Substitutions in a minibinder against a protein adenylyltransferase

The target was a protein adenylyltransferase from the DPANN group.

Target sequence: MKKIEEIKKKAMPVLKKFSVTRAGIFGSYARGEQNEKSDVDFLIEIEGGADLVELIRLKSNLQKAISKKVDLVEYGAIKKELKKDILNDEIRLI

Starting binder sequence: MRQRILTLPDGSELIIARDGDDIIFTFPDGVERQMLKRPNPHSLLKDADKYGADLDALLAAIEALR

Folding the sequences together gives this model.
């Protein structure tokens, strides 16, 4: 939980800059199973939808802010068979 | 068709081309098509990470093609 709060602190300015309306962490960081090389998996939703450039910029800016690789998944793009497990593990940031 | 070429860290090339309302990304082992208006970029970004593509360079190429 201390690592999640540190990530949240560093990520929040970027998330606000990009008008992210919903965000959470899932995957290994949400389960406490991460190592030093683990990607930070974010679920995101952006007001009005995001174009390709905005999503790439968000990924780049988050990686720079938290000094870790970032994987982005939009809530609407979660595979149906994984959705329950992903959302059950999610730690909301927004 | 307008295009940009990025050299990947392993010396191979990522070709980025505009085709109407789409941008086509040709990686060394596959092709990704993205719609400008309604992108679904997850597989594109996974491929970019796989090949170590510089995200700032990718952004600049896409901006040049918009």
């Amino acid at each position: 939980m201390k690592k999640i709060e540190e990530i949240k602190k560093k990520a929040m300015p970027v998330l606000k800059k990009f008008s992210v309306t919903r965000a959470g962490i899932f995957g290994s960081y949400a389960r406490g199973e991460q190592n030093e090389k683990s990607d930070v998996d974010f679920l995101i939703e952006i007001e009005g939808g995001a174009d390709l450039v905005e999503l790439i910029r968000l990924k780049s800016n988050l990686q720079k802010a938290i000094s870790k690789k970032v994987d982005l998944v939009e809530y609407g793009a979660i595979k149906k068979e994984l959705k329950k497990d992903i959302l059950n593990d999610e730690i909301r940031l927004i | 068709m307008r295009q940009r070429i990025l050299t990947l860290p392993d010396g191979s090339e990522l070709i980025i081309a505009r085709d109407g309302d789409d941008i086509i990304f040709t990686f060394p082992d596959g092709v990704e098509r993205q719609m400008l208006k309604r992108p679904n970029p997850h597989s594109l970004l996974k491929d970019a990470d796989k090949y170590g593509a510089d995200l700032d360079a990718l952004l600049a190429a896409i901006e040049a093609l918009r």

All structures and binding outcomes described here were computed, and none was measured in an experiment.

The first mutant carried I62V, in the binder's second helix, where isoleucine lay against target L52 and V53. Once the substitution was made, the predicted interaction was strengthened. Valine kept both neighbours and added target I56, while binder I23 reached target L52. Removing one carbon may have let these hydrophobic surfaces settle together. This mutant became the parent sequence.

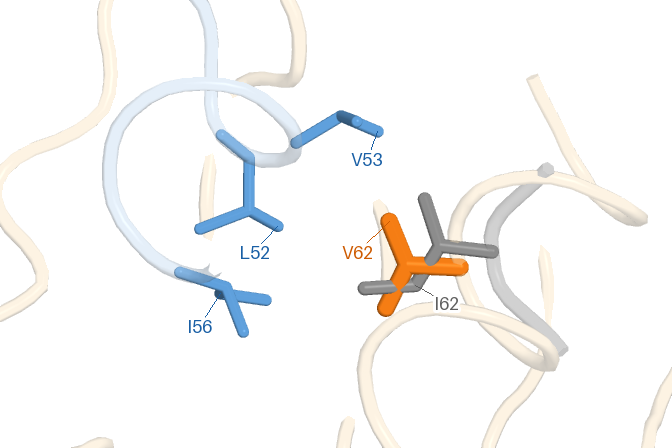
I62V is shown with the old side chain in gray, the new one in orange, and target L52, V53 and I56 in blue. Only one of the repeated predictions is pictured each time, with dashes for its possible hydrogen bonds; the text follows the consensus of the predictions, so the two can differ.

R66K changed the binder's terminal residue, which formed a salt bridge with target D51 and touched V53. The modelled interface was plausibly as stable as before. Lysine lost V53 but kept the salt bridge, suggesting that either positive side chain could serve. The parent sequence stayed as it was.

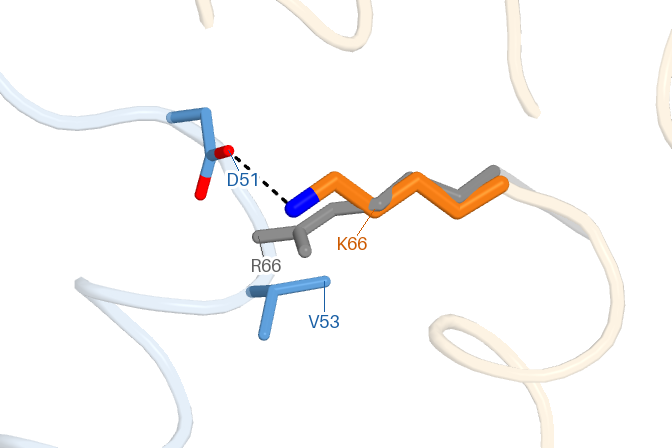
R66K is shown beside target D51 and V53.

D49E lengthened an aspartate in the binder's first helix that paired with target K59 and K69, close to the target's acidic D39 and D71. With glutamate, engagement was predicted to be impaired. The binder shifted, and of the two salt bridges only that to K59 survived. The shorter acid probably fitted better between the lysines, and it was retained.

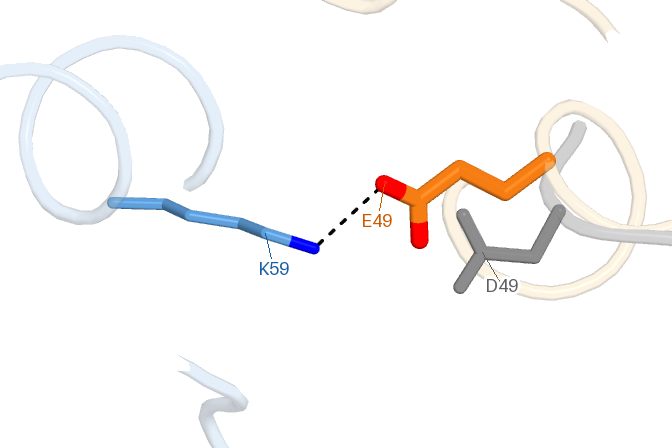
D49E is shown with target K59, with the old binder laid onto the new pose.

F25M replaced a ring on the binder's third strand that rested on target L52. This undermined the predicted interaction, and the mutant was dropped. Methionine only grazed L52, and binder L36 and P39 also lost their contacts with it. A flexible chain apparently could not supply the broad, firm surface of phenylalanine.

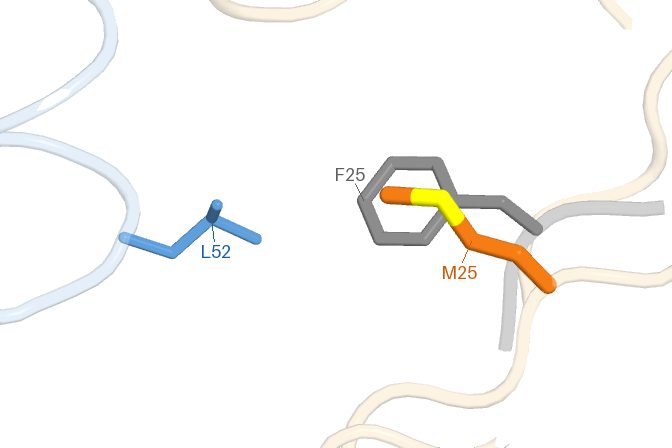
F25M is shown next to target L52.

D56W/R66Y altered binder D56, which hydrogen-bonded to target S60 and paired with K64, and binder R66, which met target D51 and V53. The modelled interface was plausibly far less stable. No reliable bound arrangement emerged, so there were no new contacts to inspect. Trading two salt-bridging residues for bulky aromatics was a possible cause, but their effects could not be separated. Neither was kept.

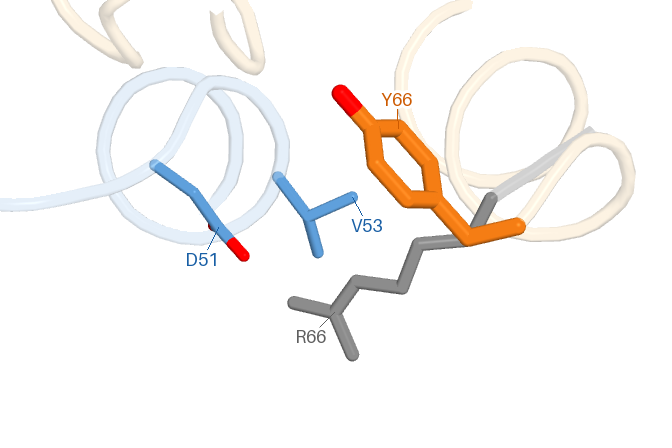
R66Y is shown near target D51 and V53, with the mutant laid onto the earlier design's pose.

L36F changed a binder loop residue whose backbone hydrogen-bonded to the backbone of target L52. The prediction was that engagement would likely be preserved. Phenylalanine made no lasting target contact, and binder I23 and P39 left L52, but binder M35 and L44 moved against it, perhaps in compensation. The parent sequence kept its leucine.

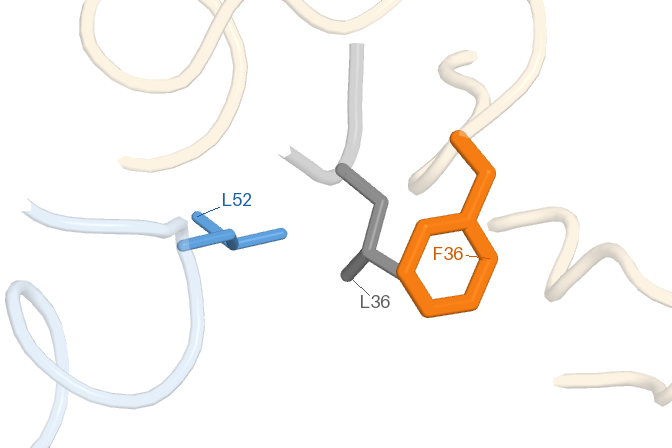
L36F is shown alongside target L52.

K37R/S43D combined a change at binder K37, a loop residue that brushed target A50 and D51, with one at binder S43, a first-helix residue with no steady partner. Once both were made, the predicted interaction was weakened. Neither new residue held the target, and binder I23, L36 and P39 lost contacts with target L52 or D51. The effect seemed indirect and could not be assigned to either substitution. Both were discarded.

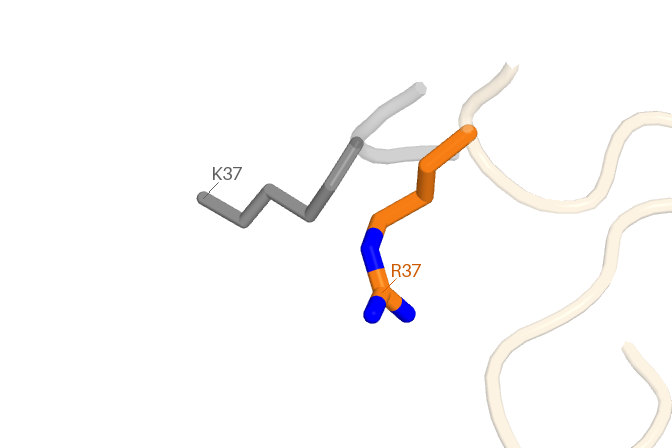
K37R is shown with the old binder laid onto the new pose and no target residue near enough to draw.

D49H replaced the binder aspartate that bridged target K59 and K69. The computed interface was plausibly less stable, so aspartate stayed. Histidine hydrogen-bonded to target D39, K59 and the backbone of V70, and lay against K59 and D71, yet it formed neither salt bridge. Together with D49E, this suggested that a negative charge reaching both lysines was worth more than a varied set of other contacts.

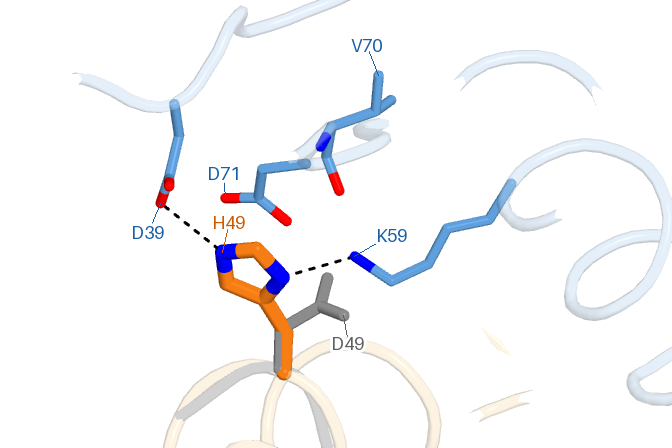
D49H is shown among target D39, K59, V70 and D71, with the old binder laid onto the new pose.

K37M removed the charge from the binder loop lysine that skimmed target A50 and D51. Engagement was predicted to be severely impaired, and the mutant was set aside. The binder could not be placed with confidence. Lost attraction to D51 may have contributed, but such light contacts did not explain so large an effect.

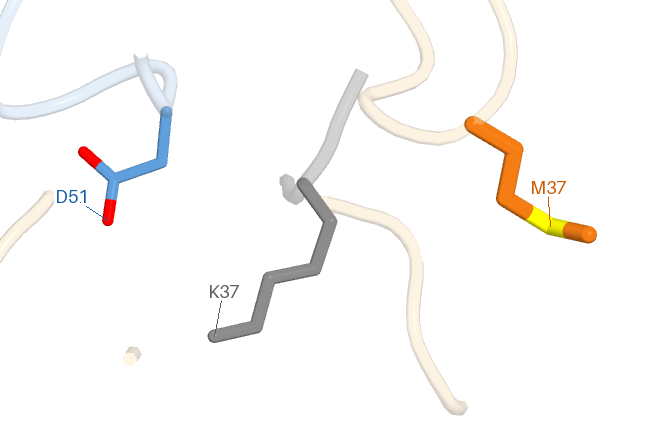
K37M is shown near target D51, with the mutant laid onto the earlier design's pose.

L45F enlarged a residue of the binder's first helix that leaned on target K59. With this substitution, the predicted interaction grew stronger. Phenylalanine kept K59 and extended to target L55 and I56, probably covering hydrophobic surface on the target helix that leucine had left open. L45F joined I62V in the parent sequence.

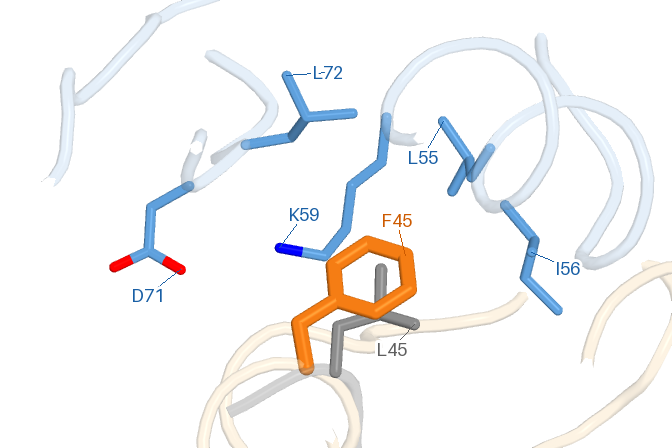
L45F is shown with target L55, I56, K59, D71 and L72.

L36H/R66M changed binder L36, with its backbone bond to target L52, and binder R66, which in this parent touched target V53 and sat near the like-charged R57. The modelled interface was plausibly less stable. Histidine had no steady target contact, methionine still touched V53, and binder I23 left L52. Because L36F had lost the same backbone bond without a penalty, that loss alone seemed an insufficient explanation. The pair was not carried forward.

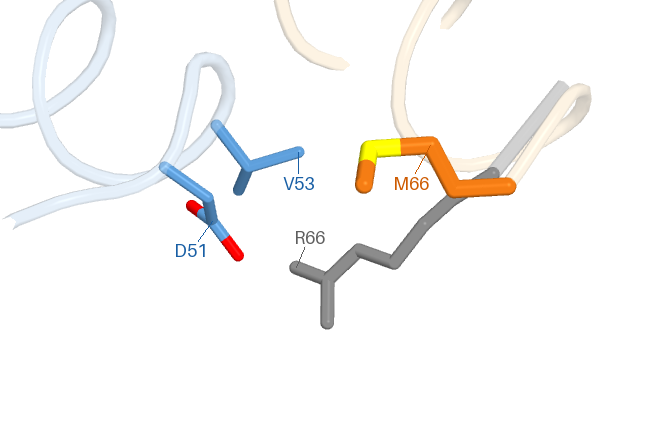
R66M is shown beside target D51 and V53.

L58R put a charge into the binder's second helix, where leucine rested against target I56. Engagement was expected to be greatly impaired, and no dependable complex was obtained. Arginine was probably costly to bury at this hydrophobic contact and may also have disturbed the binder's own packing. Leucine remained.

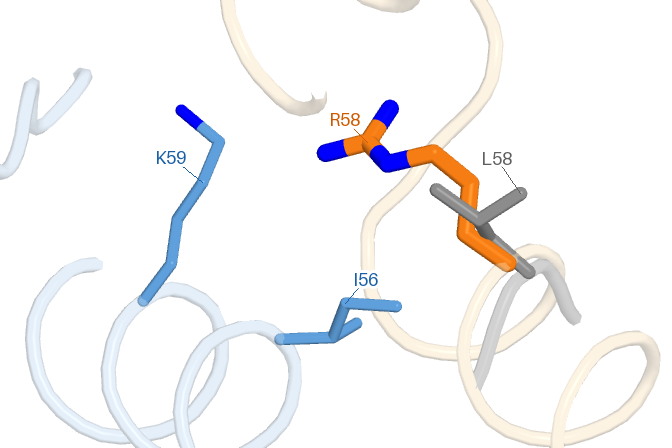
L58R is shown near target I56 and K59, with the mutant laid onto the earlier design's pose.

L59A/R66K trimmed a leucine in the binder's second helix that touched target V53, I56 and R57, and replaced the binder arginine lying by target V53 and R57. Once both were made, the predicted interaction was strengthened. Alanine retained I56 and R57, while lysine touched V53 and formed a salt bridge with target D51. Binder L55 and V62 gained contacts with target I56 and V53, respectively, although binder H42 and K46 let go of target V73 and D71. A closer helix fit and better charge pairing may both have helped. R66K alone had been neutral, but in an earlier parent, so the credit could not be firmly divided. Both entered the parent sequence.

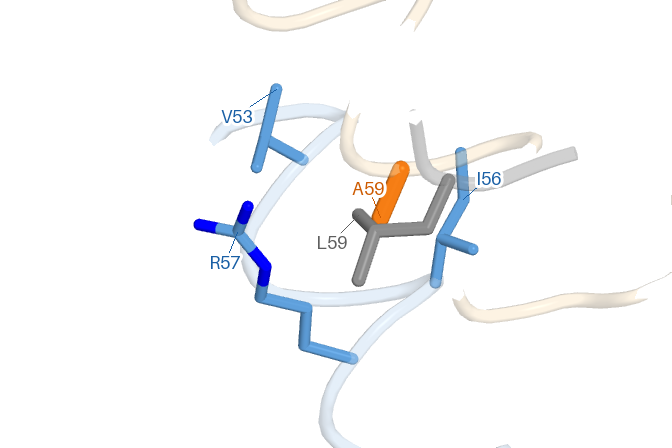
L59A is shown against target V53, I56 and R57.

M35W enlarged a residue on the binder's fourth strand that scarcely reached target L52. The computed interface was plausibly less stable, and the mutant was dropped. Tryptophan did contact L52, and binder R38 paired with target E74, but binder I23, Q34 and L36 all lost L52. The large ring seemed to win its contact by displacing others.

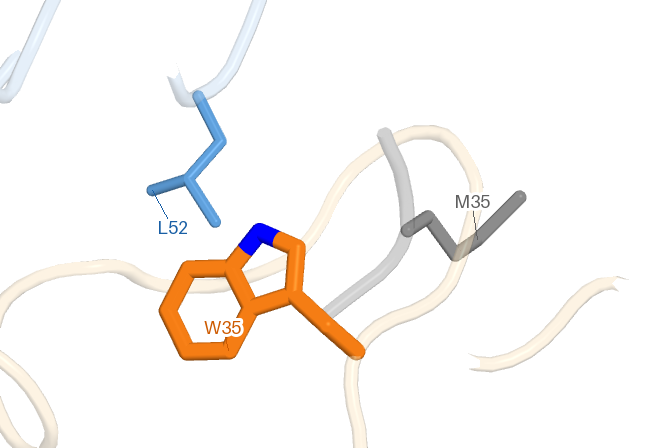
M35W is shown next to target L52.

P39Y replaced a binder loop proline nestled against target D51, L52 and L55. In the prediction, engagement was likely impaired. Tyrosine merely brushed target E74, and binder I23, Q34 and L36 again parted from L52. Proline, which was retained, probably provided both a compact surface and a restraint on the loop's shape.

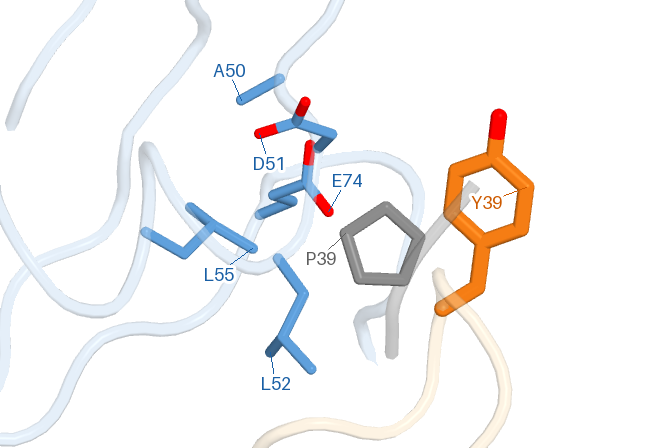
P39Y is shown with target A50, D51, L52, L55 and E74.

F45R/K66I exchanged the binder ring covering target L55, I56 and K59, and the binder lysine meeting target D51 and V53. Together they badly undermined the predicted interaction, leaving no trustworthy bound structure. Placing a charge on hydrophobic surface and removing a salt bridge were both credible causes, though neither substitution was tested alone. The parent sequence was unchanged.

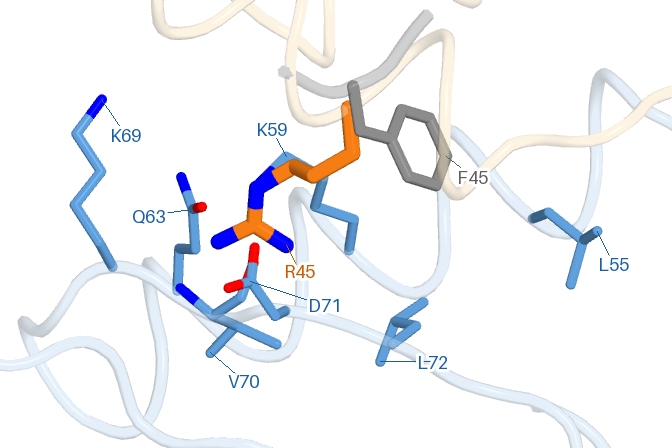
F45R is shown near target L55, K59, Q63 and K69 through L72, with the mutant laid onto the earlier design's pose.

L36Y/D56W changed binder L36, backbone-bonded to target L52, and binder D56, the partner of target S60 and K64. The modelled interface was plausibly much less stable, and the pair was rejected. Tyrosine made no persistent contact, while tryptophan only grazed S60 and could not form the salt bridge. Both mutants containing D56W had fared very poorly, which pointed toward the aspartate's polar contacts without isolating them.

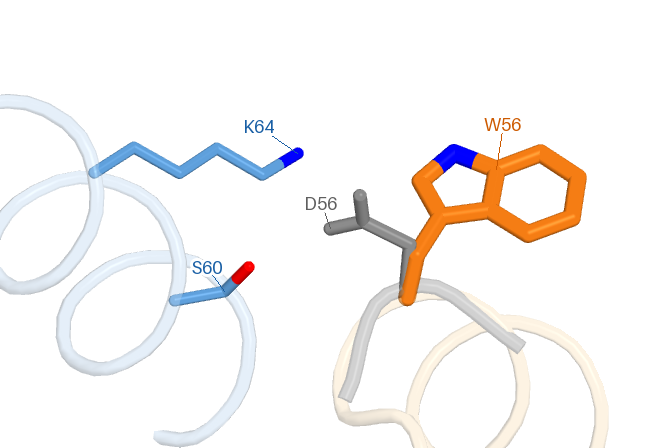
D56W is shown beside target S60 and K64.

A59Y placed a large ring where the binder's alanine met target I56 and R57. Engagement was predicted to suffer. Tyrosine added target V53, but the salt bridge between binder E63 and target R57 disappeared. Bulk here may have crowded R57, consistent with the earlier gain when leucine was trimmed alongside R66K. Alanine stayed.

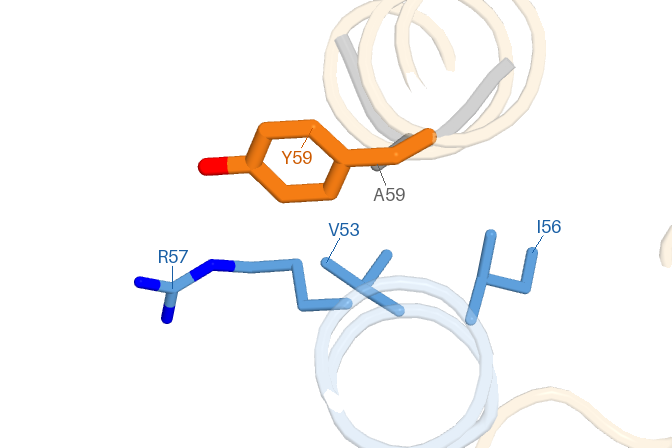
A59Y is shown against target V53, I56 and R57.

V62F enlarged the binder valine that sat against target L52 and V53. Once it was made, the predicted interaction was sharply weakened. Phenylalanine touched the same pair, but binder I23, Q34 and L36 lost their hold on L52. The order of valine, then isoleucine, then phenylalanine suggested a tight space in which extra volume pushed the surfaces apart. Valine was kept.

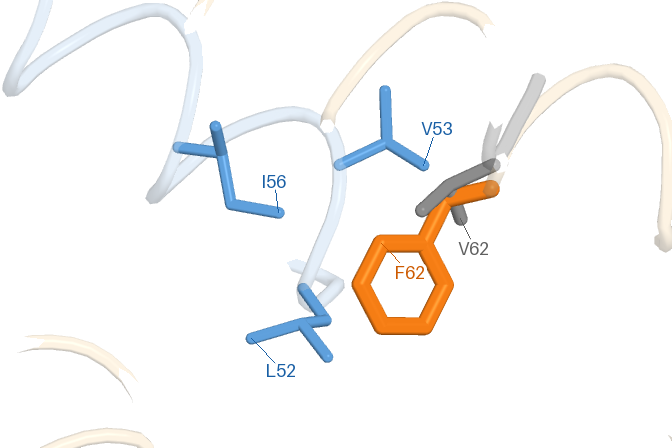
V62F is shown with target L52, V53 and I56.

The best design overall was L45F/L59A/I62V/R66K, which had a confidently modelled interface and was predicted to engage the target far better than the starting binder.

Final binder sequence: MRQRILTLPDGSELIIARDGDDIIFTFPDGVERQMLKRPNPHSLFKDADKYGADLDALAAAVEALK

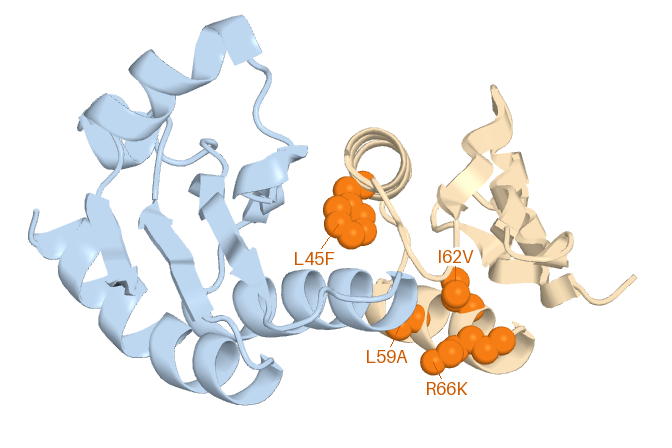
The whole final complex is shown with the target in pale blue, the binder in pale orange, and side chains that differ from the start as orange spheres.

The predictions favored a binder that fitted closely around the target's hydrophobic L52, V53, L55 and I56. Binder I23, F25, Q34, P39, V62 and the backbone of L36 surrounded target L52, with phenylalanine preferred at 25 and proline at 39. Further along the target helix, the preferred binder residues were an aromatic ring at 45, leucine at 58, and small side chains at 59 and 62. Complementary charges bordered this patch: binder D49, best as a short acid, met target K59 and K69; binder D56 met target S60 and K64; binder E63 met target R57; and a positive residue at binder position 66 met target D51.

The predictions disfavored bulky rings at binder positions 35, 39, 59 and 62, arginine within the hydrophobic patch, mutants that gave up the charges at 49, 56 or 66, and replacement of binder K37 despite its faint contacts. Extra contacts from a larger side chain were favored only when the surrounding packing and charge pairs stayed in place.